Side-chain edits in a minibinder for hypoxanthine phosphoribosyltransferase

A loop glutamate, surrounded by binder tyrosines, marks this site on bacterial hypoxanthine phosphoribosyltransferase. All structures and binding effects described here are computed rather than measured.

Target sequence: MKRVVFDQEAIARRVAEMGQEIATAYPDDTKLLVLGLLKGSFIFLADLVRQIPRPLHVDFLVASSYGSGTVTSGEVRLLYDPEATIEGRHVILVEDIIDSGTTLNRLVPLLRERKPASLELCALLHKRVAEDLVLEPRWVGFDAPREFLVGYGLDHAEDYRHLPYIASL

Starting minibinder, 74 residues: GNEEKEEIREYLEGLMEEADEVWDVAYKKYKKLYYKMKDNGGKPEDVKAAAEAKKPVFIVKAIIKAIMKAYAAL

A model of the two together, with the target as the first chain:
Amino acid sequence: MKRVVFDQEAIARRVAEMGQEIATAYPDDTKLLVLGLLKGSFIFLADLVRQIPRPLHVDFLVASSYGSGTVTSGEVRLLYDPEATIEGRHVILVEDIIDSGTTLNRLVPLLRERKPASLELCALLHKRVAEDLVLEPRWVGFDAPREFLVGYGLDHAEDYRHLPYIASL
Amino acid sequence: GNEEKEEIREYLEGLMEEADEVWDVAYKKYKKLYYKMKDNGGKPEDVKAAAEAKKPVFIVKAIIKAIMKAYAAL
């Protein structure tokens, strides 16, 4: 581990700001469904939803990166499909880091097919060299450095997810 | 030698900092126009404005990738 990039206090301040931004972005009668893309987003999701001071439902999804359940490199398969109905809901997809954008570009069309009333993306971290996204993130916590990042849900071979800060390796 | 590699490394780091600043400005402008387009239902003038604002973002991204490759080769 080379250095701490975002300390616990900086993350908490930014997450609180993002929660307020989300809370004010929708009409008062809007029914929010917040979907976390596991595993990496689990800490960010938990902290974020507690900072959105309005009614919301929480659910998750888990997507395959490649291989076992998928037939082509251009496809993604949901290993866990949310139980919540997506049709007609105002959906916020929560991601820990937008690195390449490949998973998002495959996943967003699948979610759009379910006819949500709206679909927005919230990311804690965004790397400058991400691919062209089919859905640009409406809320971004931080512009990420090019270093390999761990902590606050981000991992290297499942290690470091538990750290209360984000560090570079 | 090693002194020459370190000088090239510092030069590339300086170029990267400049490229990042340009990218940040260009990307912020692009995102503003992208959301205007999205929120207004994709009107042709808004689509065109977002597409034009995207070009500098794409160009600077390519420059950043080239700098990263040069840095990795040291």

The binder's first helix runs past that glutamate, Glu136, and the target's Arg128, Arg138 and Arg146. Its second helix faces the target loop from Val129 to Asp132. Each variant is made from, and compared with, the best design so far, called the reference.

Variant 1. Binding is examined for Lys61 to Val, and the predicted result is a gain over the starting design. On the second helix, lysine touches target Val129, hydrogen-bonds to the Ala130 backbone and pairs with Asp132. Valine gives up the polar links and rests against Val129 and Glu131, suggesting that compact packing suits this loop. Binder Lys65 gains a salt bridge to target Glu131, and binder Trp23 reaches target His126. The edit is carried forward.

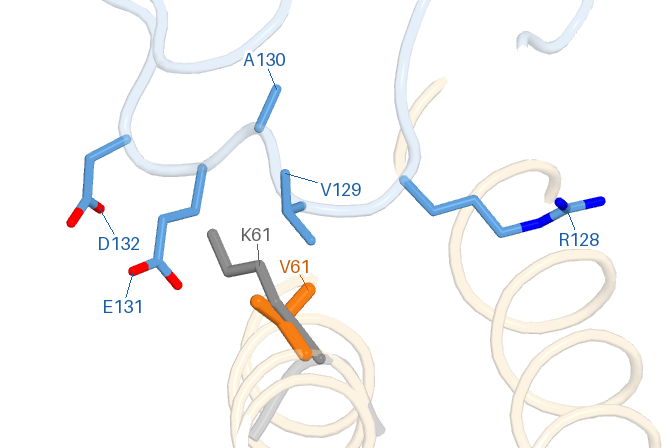
Lys61 to Val beside target Arg128 to Asp132, with the old side chain gray, the new one orange and target residues blue. Only one of the repeated predictions is pictured each time, with dashes for its possible hydrogen bonds; the discussion ignores those that don't recur across predictions.

Variant 2. Met16 to Glu, Trp23 to Asp and Ile64 to Ala have a joint predicted consequence for complex formation: a large loss. In the reference, methionine lies against target Arg146, tryptophan covers His126 and Arg128, and isoleucine grazes Val129 and Arg146. The variant cannot be placed reliably. Lost nonpolar surface may matter, but no single edit can be blamed.

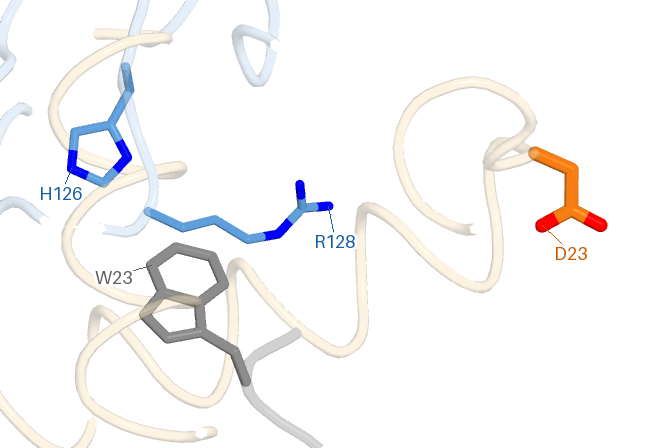
Trp23 to Asp, overlaid on the reference pose, with target His126 and Arg128.

Variant 3. Lys28 to Ala is estimated to leave binding about the same. Neither side chain makes lasting contact with the target from this first-helix position, and the reference stands.

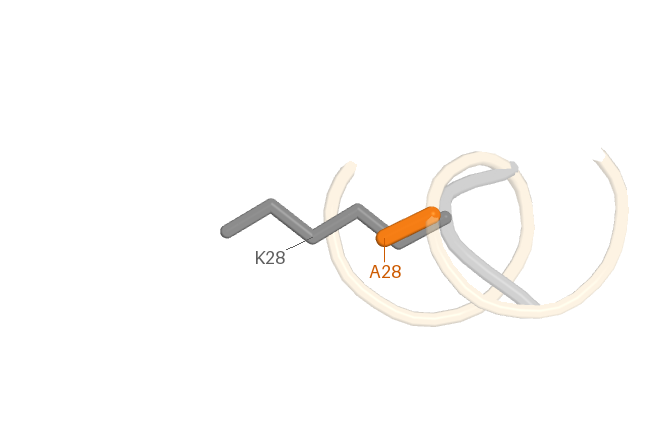
Lys28 to Ala, with no target residue near enough to draw.

Variant 4. Once Asp20 to Glu, Lys28 to Ala and Tyr35 to Phe are introduced, predicted binding becomes far tighter. Glutamate keeps aspartate's salt bridge to target Arg128 but drops the one to Arg146. Phenylalanine still lies across target Glu136, Pro137 and Arg138, without tyrosine's hydrogen bonds to their backbone, and binder Lys65 gains packing against target Val129. The alanine was neutral alone, and the other edits are not separated, so the source of the gain is uncertain. All three are carried forward.

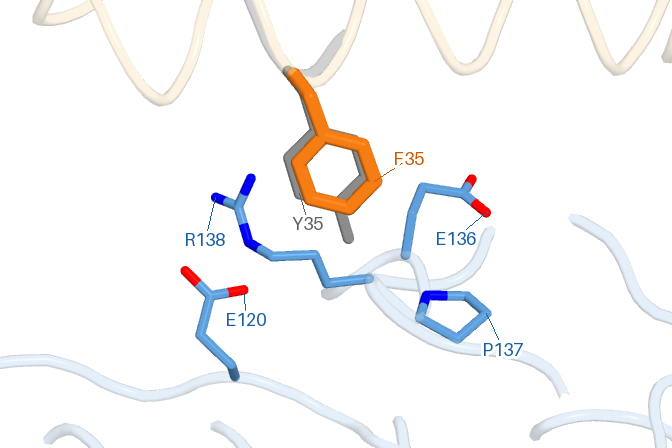
Tyr35 to Phe with target Glu120, Glu136, Pro137 and Arg138.

Variant 5. For Lys31 to Gln, the computed result is a large loss of binding relative to the reference. Both residues hydrogen-bond to the backbone of target Pro137, although binder Trp23 loses its bond to the target's Arg128 backbone. Lysine's charge or reach may matter, but the contacts do not readily explain so large an effect.

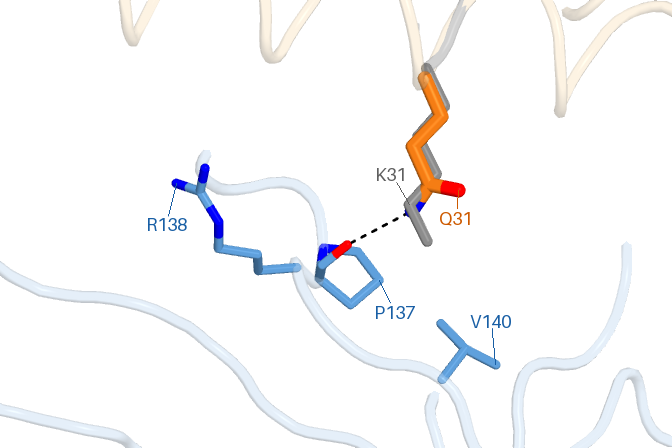
Lys31 to Gln with target Pro137, Arg138 and Val140.

Variant 6. Tyr34 to Ser has this modelled effect on complex formation: a large loss. Tyrosine leans on target Glu136 and hydrogen-bonds to its backbone, whereas the serine variant has no dependable bound arrangement. Serine retains a hydroxyl but probably lacks the reach and surface of the ring.

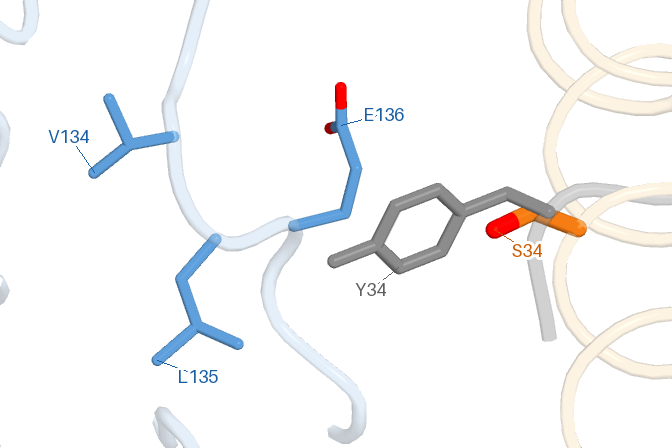
Tyr34 to Ser, overlaid on the reference pose, with target Val134, Leu135 and Glu136.

Variant 7. Lys38 to Leu is estimated to diminish binding greatly. Lysine engages a target strand, bonding to the Leu119 backbone and forming a salt bridge with Glu120. Leucine can do neither, and the complex is left unresolved. Those polar links apparently outweigh any repulsion between lysine and nearby target Arg138.

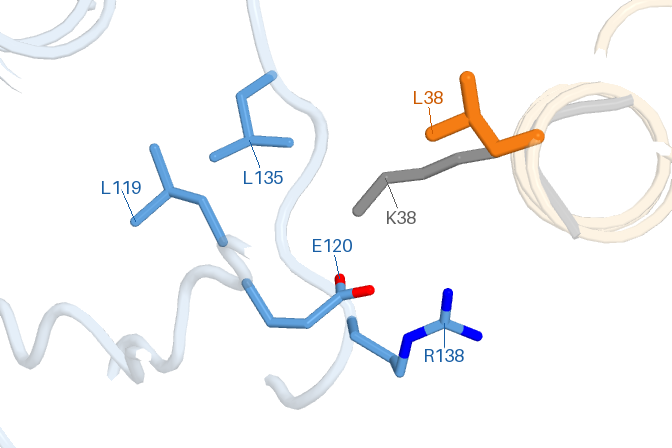
Lys38 to Leu, overlaid on the reference pose, with target Leu119, Glu120 and Arg138.

Variant 8. With Phe35 to Lys, the design becomes a far weaker binder in the prediction. The ring spanning target Glu136 to Arg138 is gone, and no trustworthy placement emerges. A flexible cation is probably a poor substitute for a flat nonpolar face, especially beside an arginine.

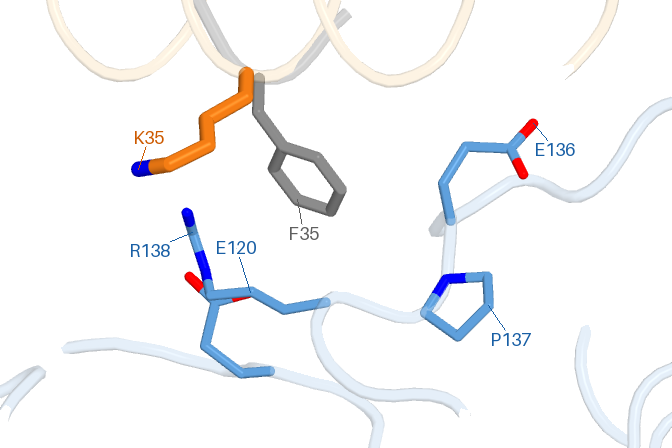
Phe35 to Lys, overlaid on the reference pose, with target Glu120 and Glu136 to Arg138.

Variant 9. Trp23 to Tyr, Phe35 to Tyr and Lys65 to Glu are examined together, and predicted binding falls far below the reference. The original rings meet target His126 and Arg128, and Glu136 to Arg138, respectively, while lysine touches Val129 and pairs with Glu131. Reversing that charge could cause repulsion, but the variant's geometry is uncertain and the edits cannot be judged individually.

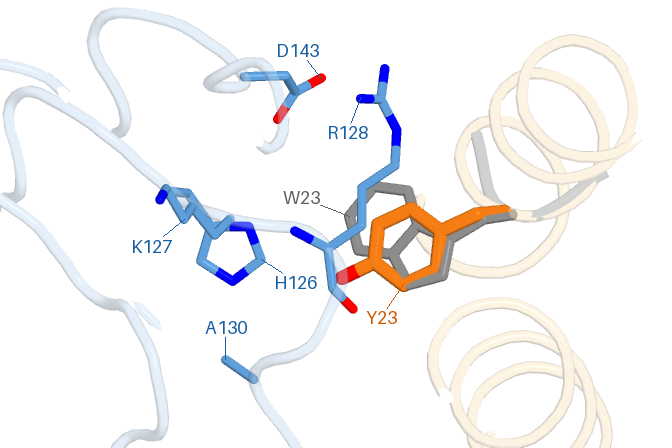
Trp23 to Tyr, overlaid on the reference pose, with target His126, Arg128 and Asp143.

Variant 10. The computed consequence of Glu13 to Pro for complex formation is essentially no difference. Glutamate only brushes target Arg146, and proline makes no persistent contact. Proline often disrupts helices, yet no penalty is apparent here. The edit is not retained.

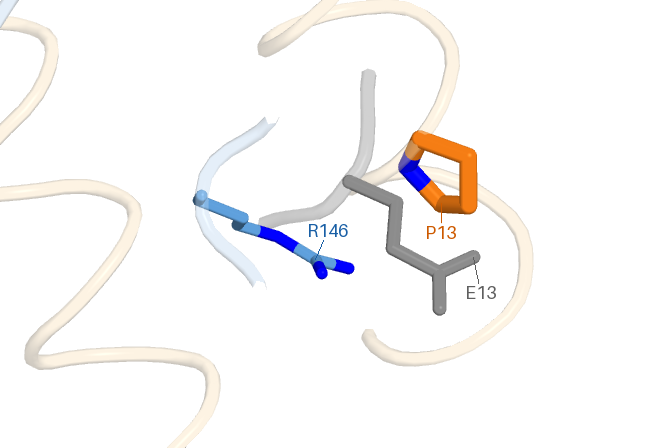
Glu13 to Pro with target Arg146.

Variant 11. Met16 to Trp, Lys31 to Leu and Lys54 to His are together estimated to weaken binding sharply. The original residues respectively pack against target Arg146, bond to the Pro137 backbone and pair with Asp132. With no reliable structure for the variant complex, added bulk and lost polar contacts both remain possible causes.

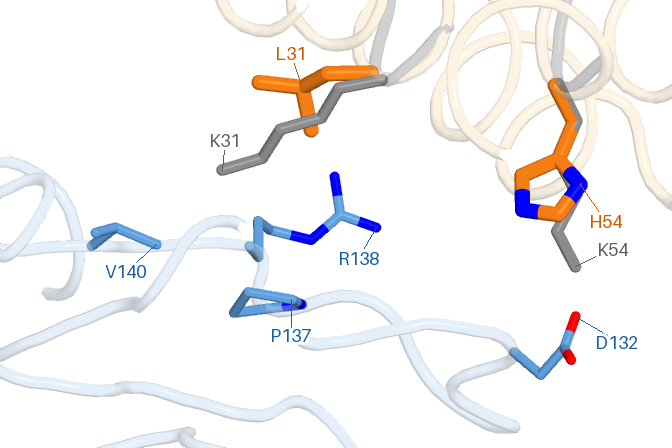
Lys31 to Leu and Lys54 to His, overlaid on the reference pose, with target Asp132, Pro137, Arg138 and Val140.

Variant 12. Once Asp24 to Tyr is introduced, the design is expected to bind more weakly. Aspartate forms a salt bridge with target Arg128, despite lying near the like-charged Asp143. Tyrosine packs against both and hydrogen-bonds to Arg128, which seems insufficient to replace the charge pair.

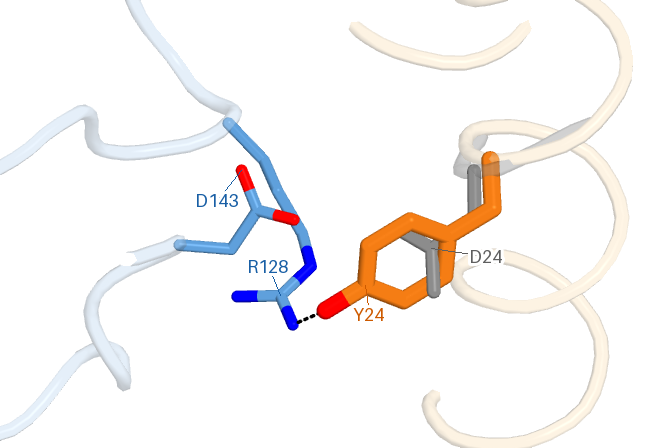
Asp24 to Tyr with target Arg128 and Asp143.

Variant 13. Binding is examined for Asp39 to Glu, and the predicted result is a loss. Either acid pairs with target Arg138, and binder Phe58 even gains contact with target Glu131. The contacts do not explain the decline, though the longer side chain may cost more to hold in place.

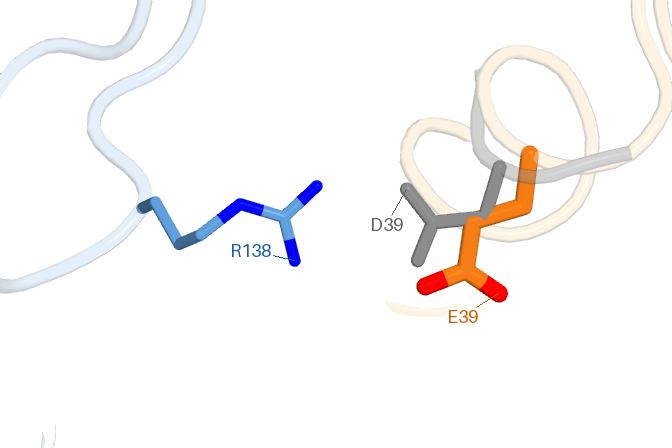
Asp39 to Glu with target Arg138.

Variant 14. For Tyr34 to Ala, the modelled consequence is a large loss of binding. Alanine keeps neither the packing nor the backbone hydrogen bond at target Glu136. Together with the serine variant, this suggests that small residues cannot span the gap.

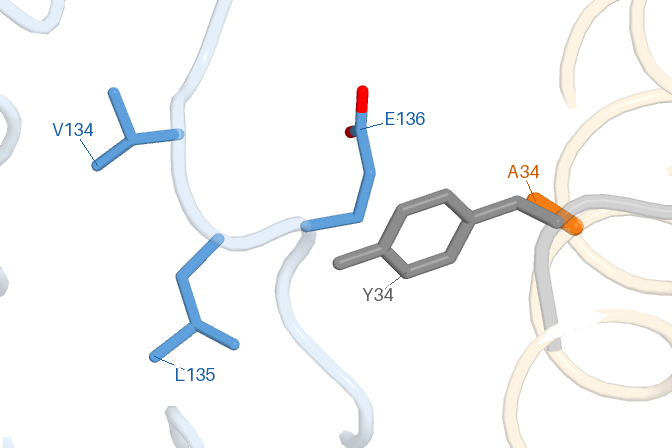
Tyr34 to Ala with target Val134, Leu135 and Glu136.

Variant 15. Trp23 to Leu is estimated to boost binding. Leucine stays against target Arg128 but gives up the bond to its backbone and the contact with His126. Binder Tyr27 now reaches Arg128, binder Phe58 meets target Glu131, and binder Lys54 trades its salt bridge with target Asp132 for a bond to the Glu131 backbone. Binder Met16 and Glu20 lose packing against target Arg146 and Arg128, respectively. The smaller side chain may let both helices settle differently. The edit is carried forward.

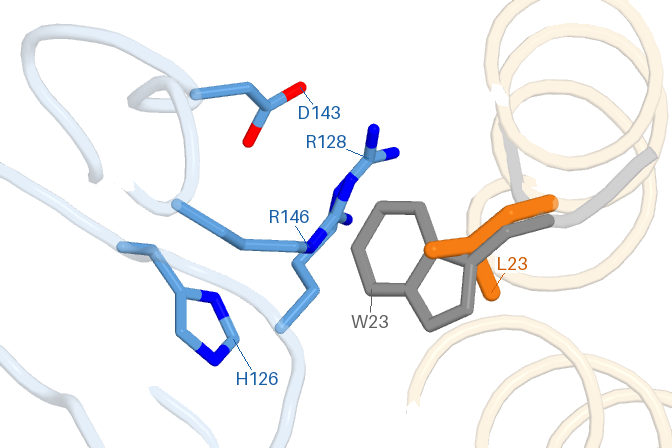
Trp23 to Leu with target His126, Arg128, Asp143 and Arg146.

Variant 16. With Lys54 to Tyr in place, predicted binding becomes weaker. The backbone hydrogen bond moves from target Glu131 to Asp132. A positive charge probably suits this acidic loop better than a neutral ring, and lysine stays.

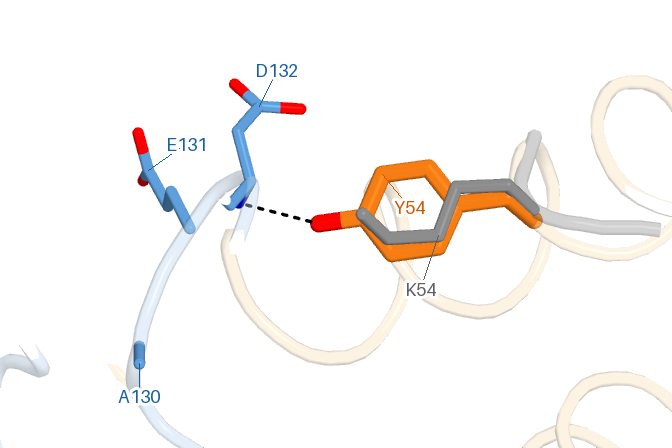
Lys54 to Tyr with target Ala130, Glu131 and Asp132.

The best design overall is variant 15, which combines Asp20 to Glu, Trp23 to Leu, Lys28 to Ala, Tyr35 to Phe and Lys61 to Val. Its interface is modelled with confidence, and its predicted binding is far better than that of the starting design.

Final sequence: GNEEKEEIREYLEGLMEEAEEVLDVAYAKYKKLYFKMKDNGGKPEDVKAAAEAKKPVFIVVAIIKAIMKAYAAL

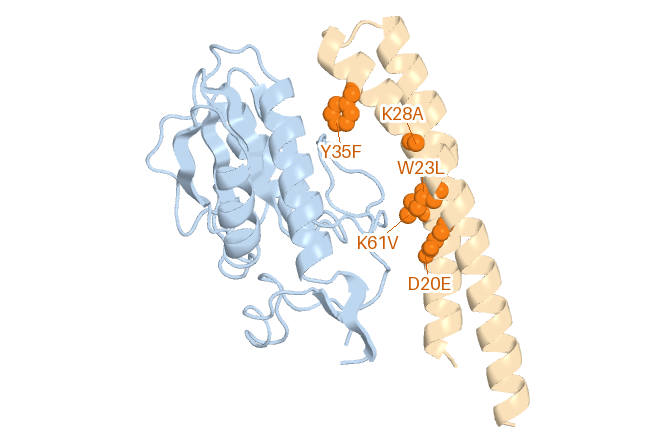
The final complex, with the target pale blue, the binder pale orange and side chains that differ from the start as orange spheres.

The predictions favor aromatic side chains around target Glu136 to Arg138, supplied by binder Tyr34 and Phe35 alongside the unedited Tyr27 and Tyr30. They favor complementary charges around this patch: binder Lys38 for target Glu120, and the short acids Asp24 and Asp39 for target Arg128 and Arg138. Lysine is also preferred at binder positions 31 and 54, where it reaches the target backbone. Medium or small nonpolar residues suit positions 23 and 61, with leucine against target Arg128 and valine against Val129. Binder Glu20 and Lys65 pair with target Arg146 and Glu131, though neither is tested alone. The predictions argue against shrinking Tyr34, placing lysine at position 35, neutralizing Asp24, Lys31, Lys38 or Lys54, and lengthening Asp39, even when the replacement keeps or adds contacts.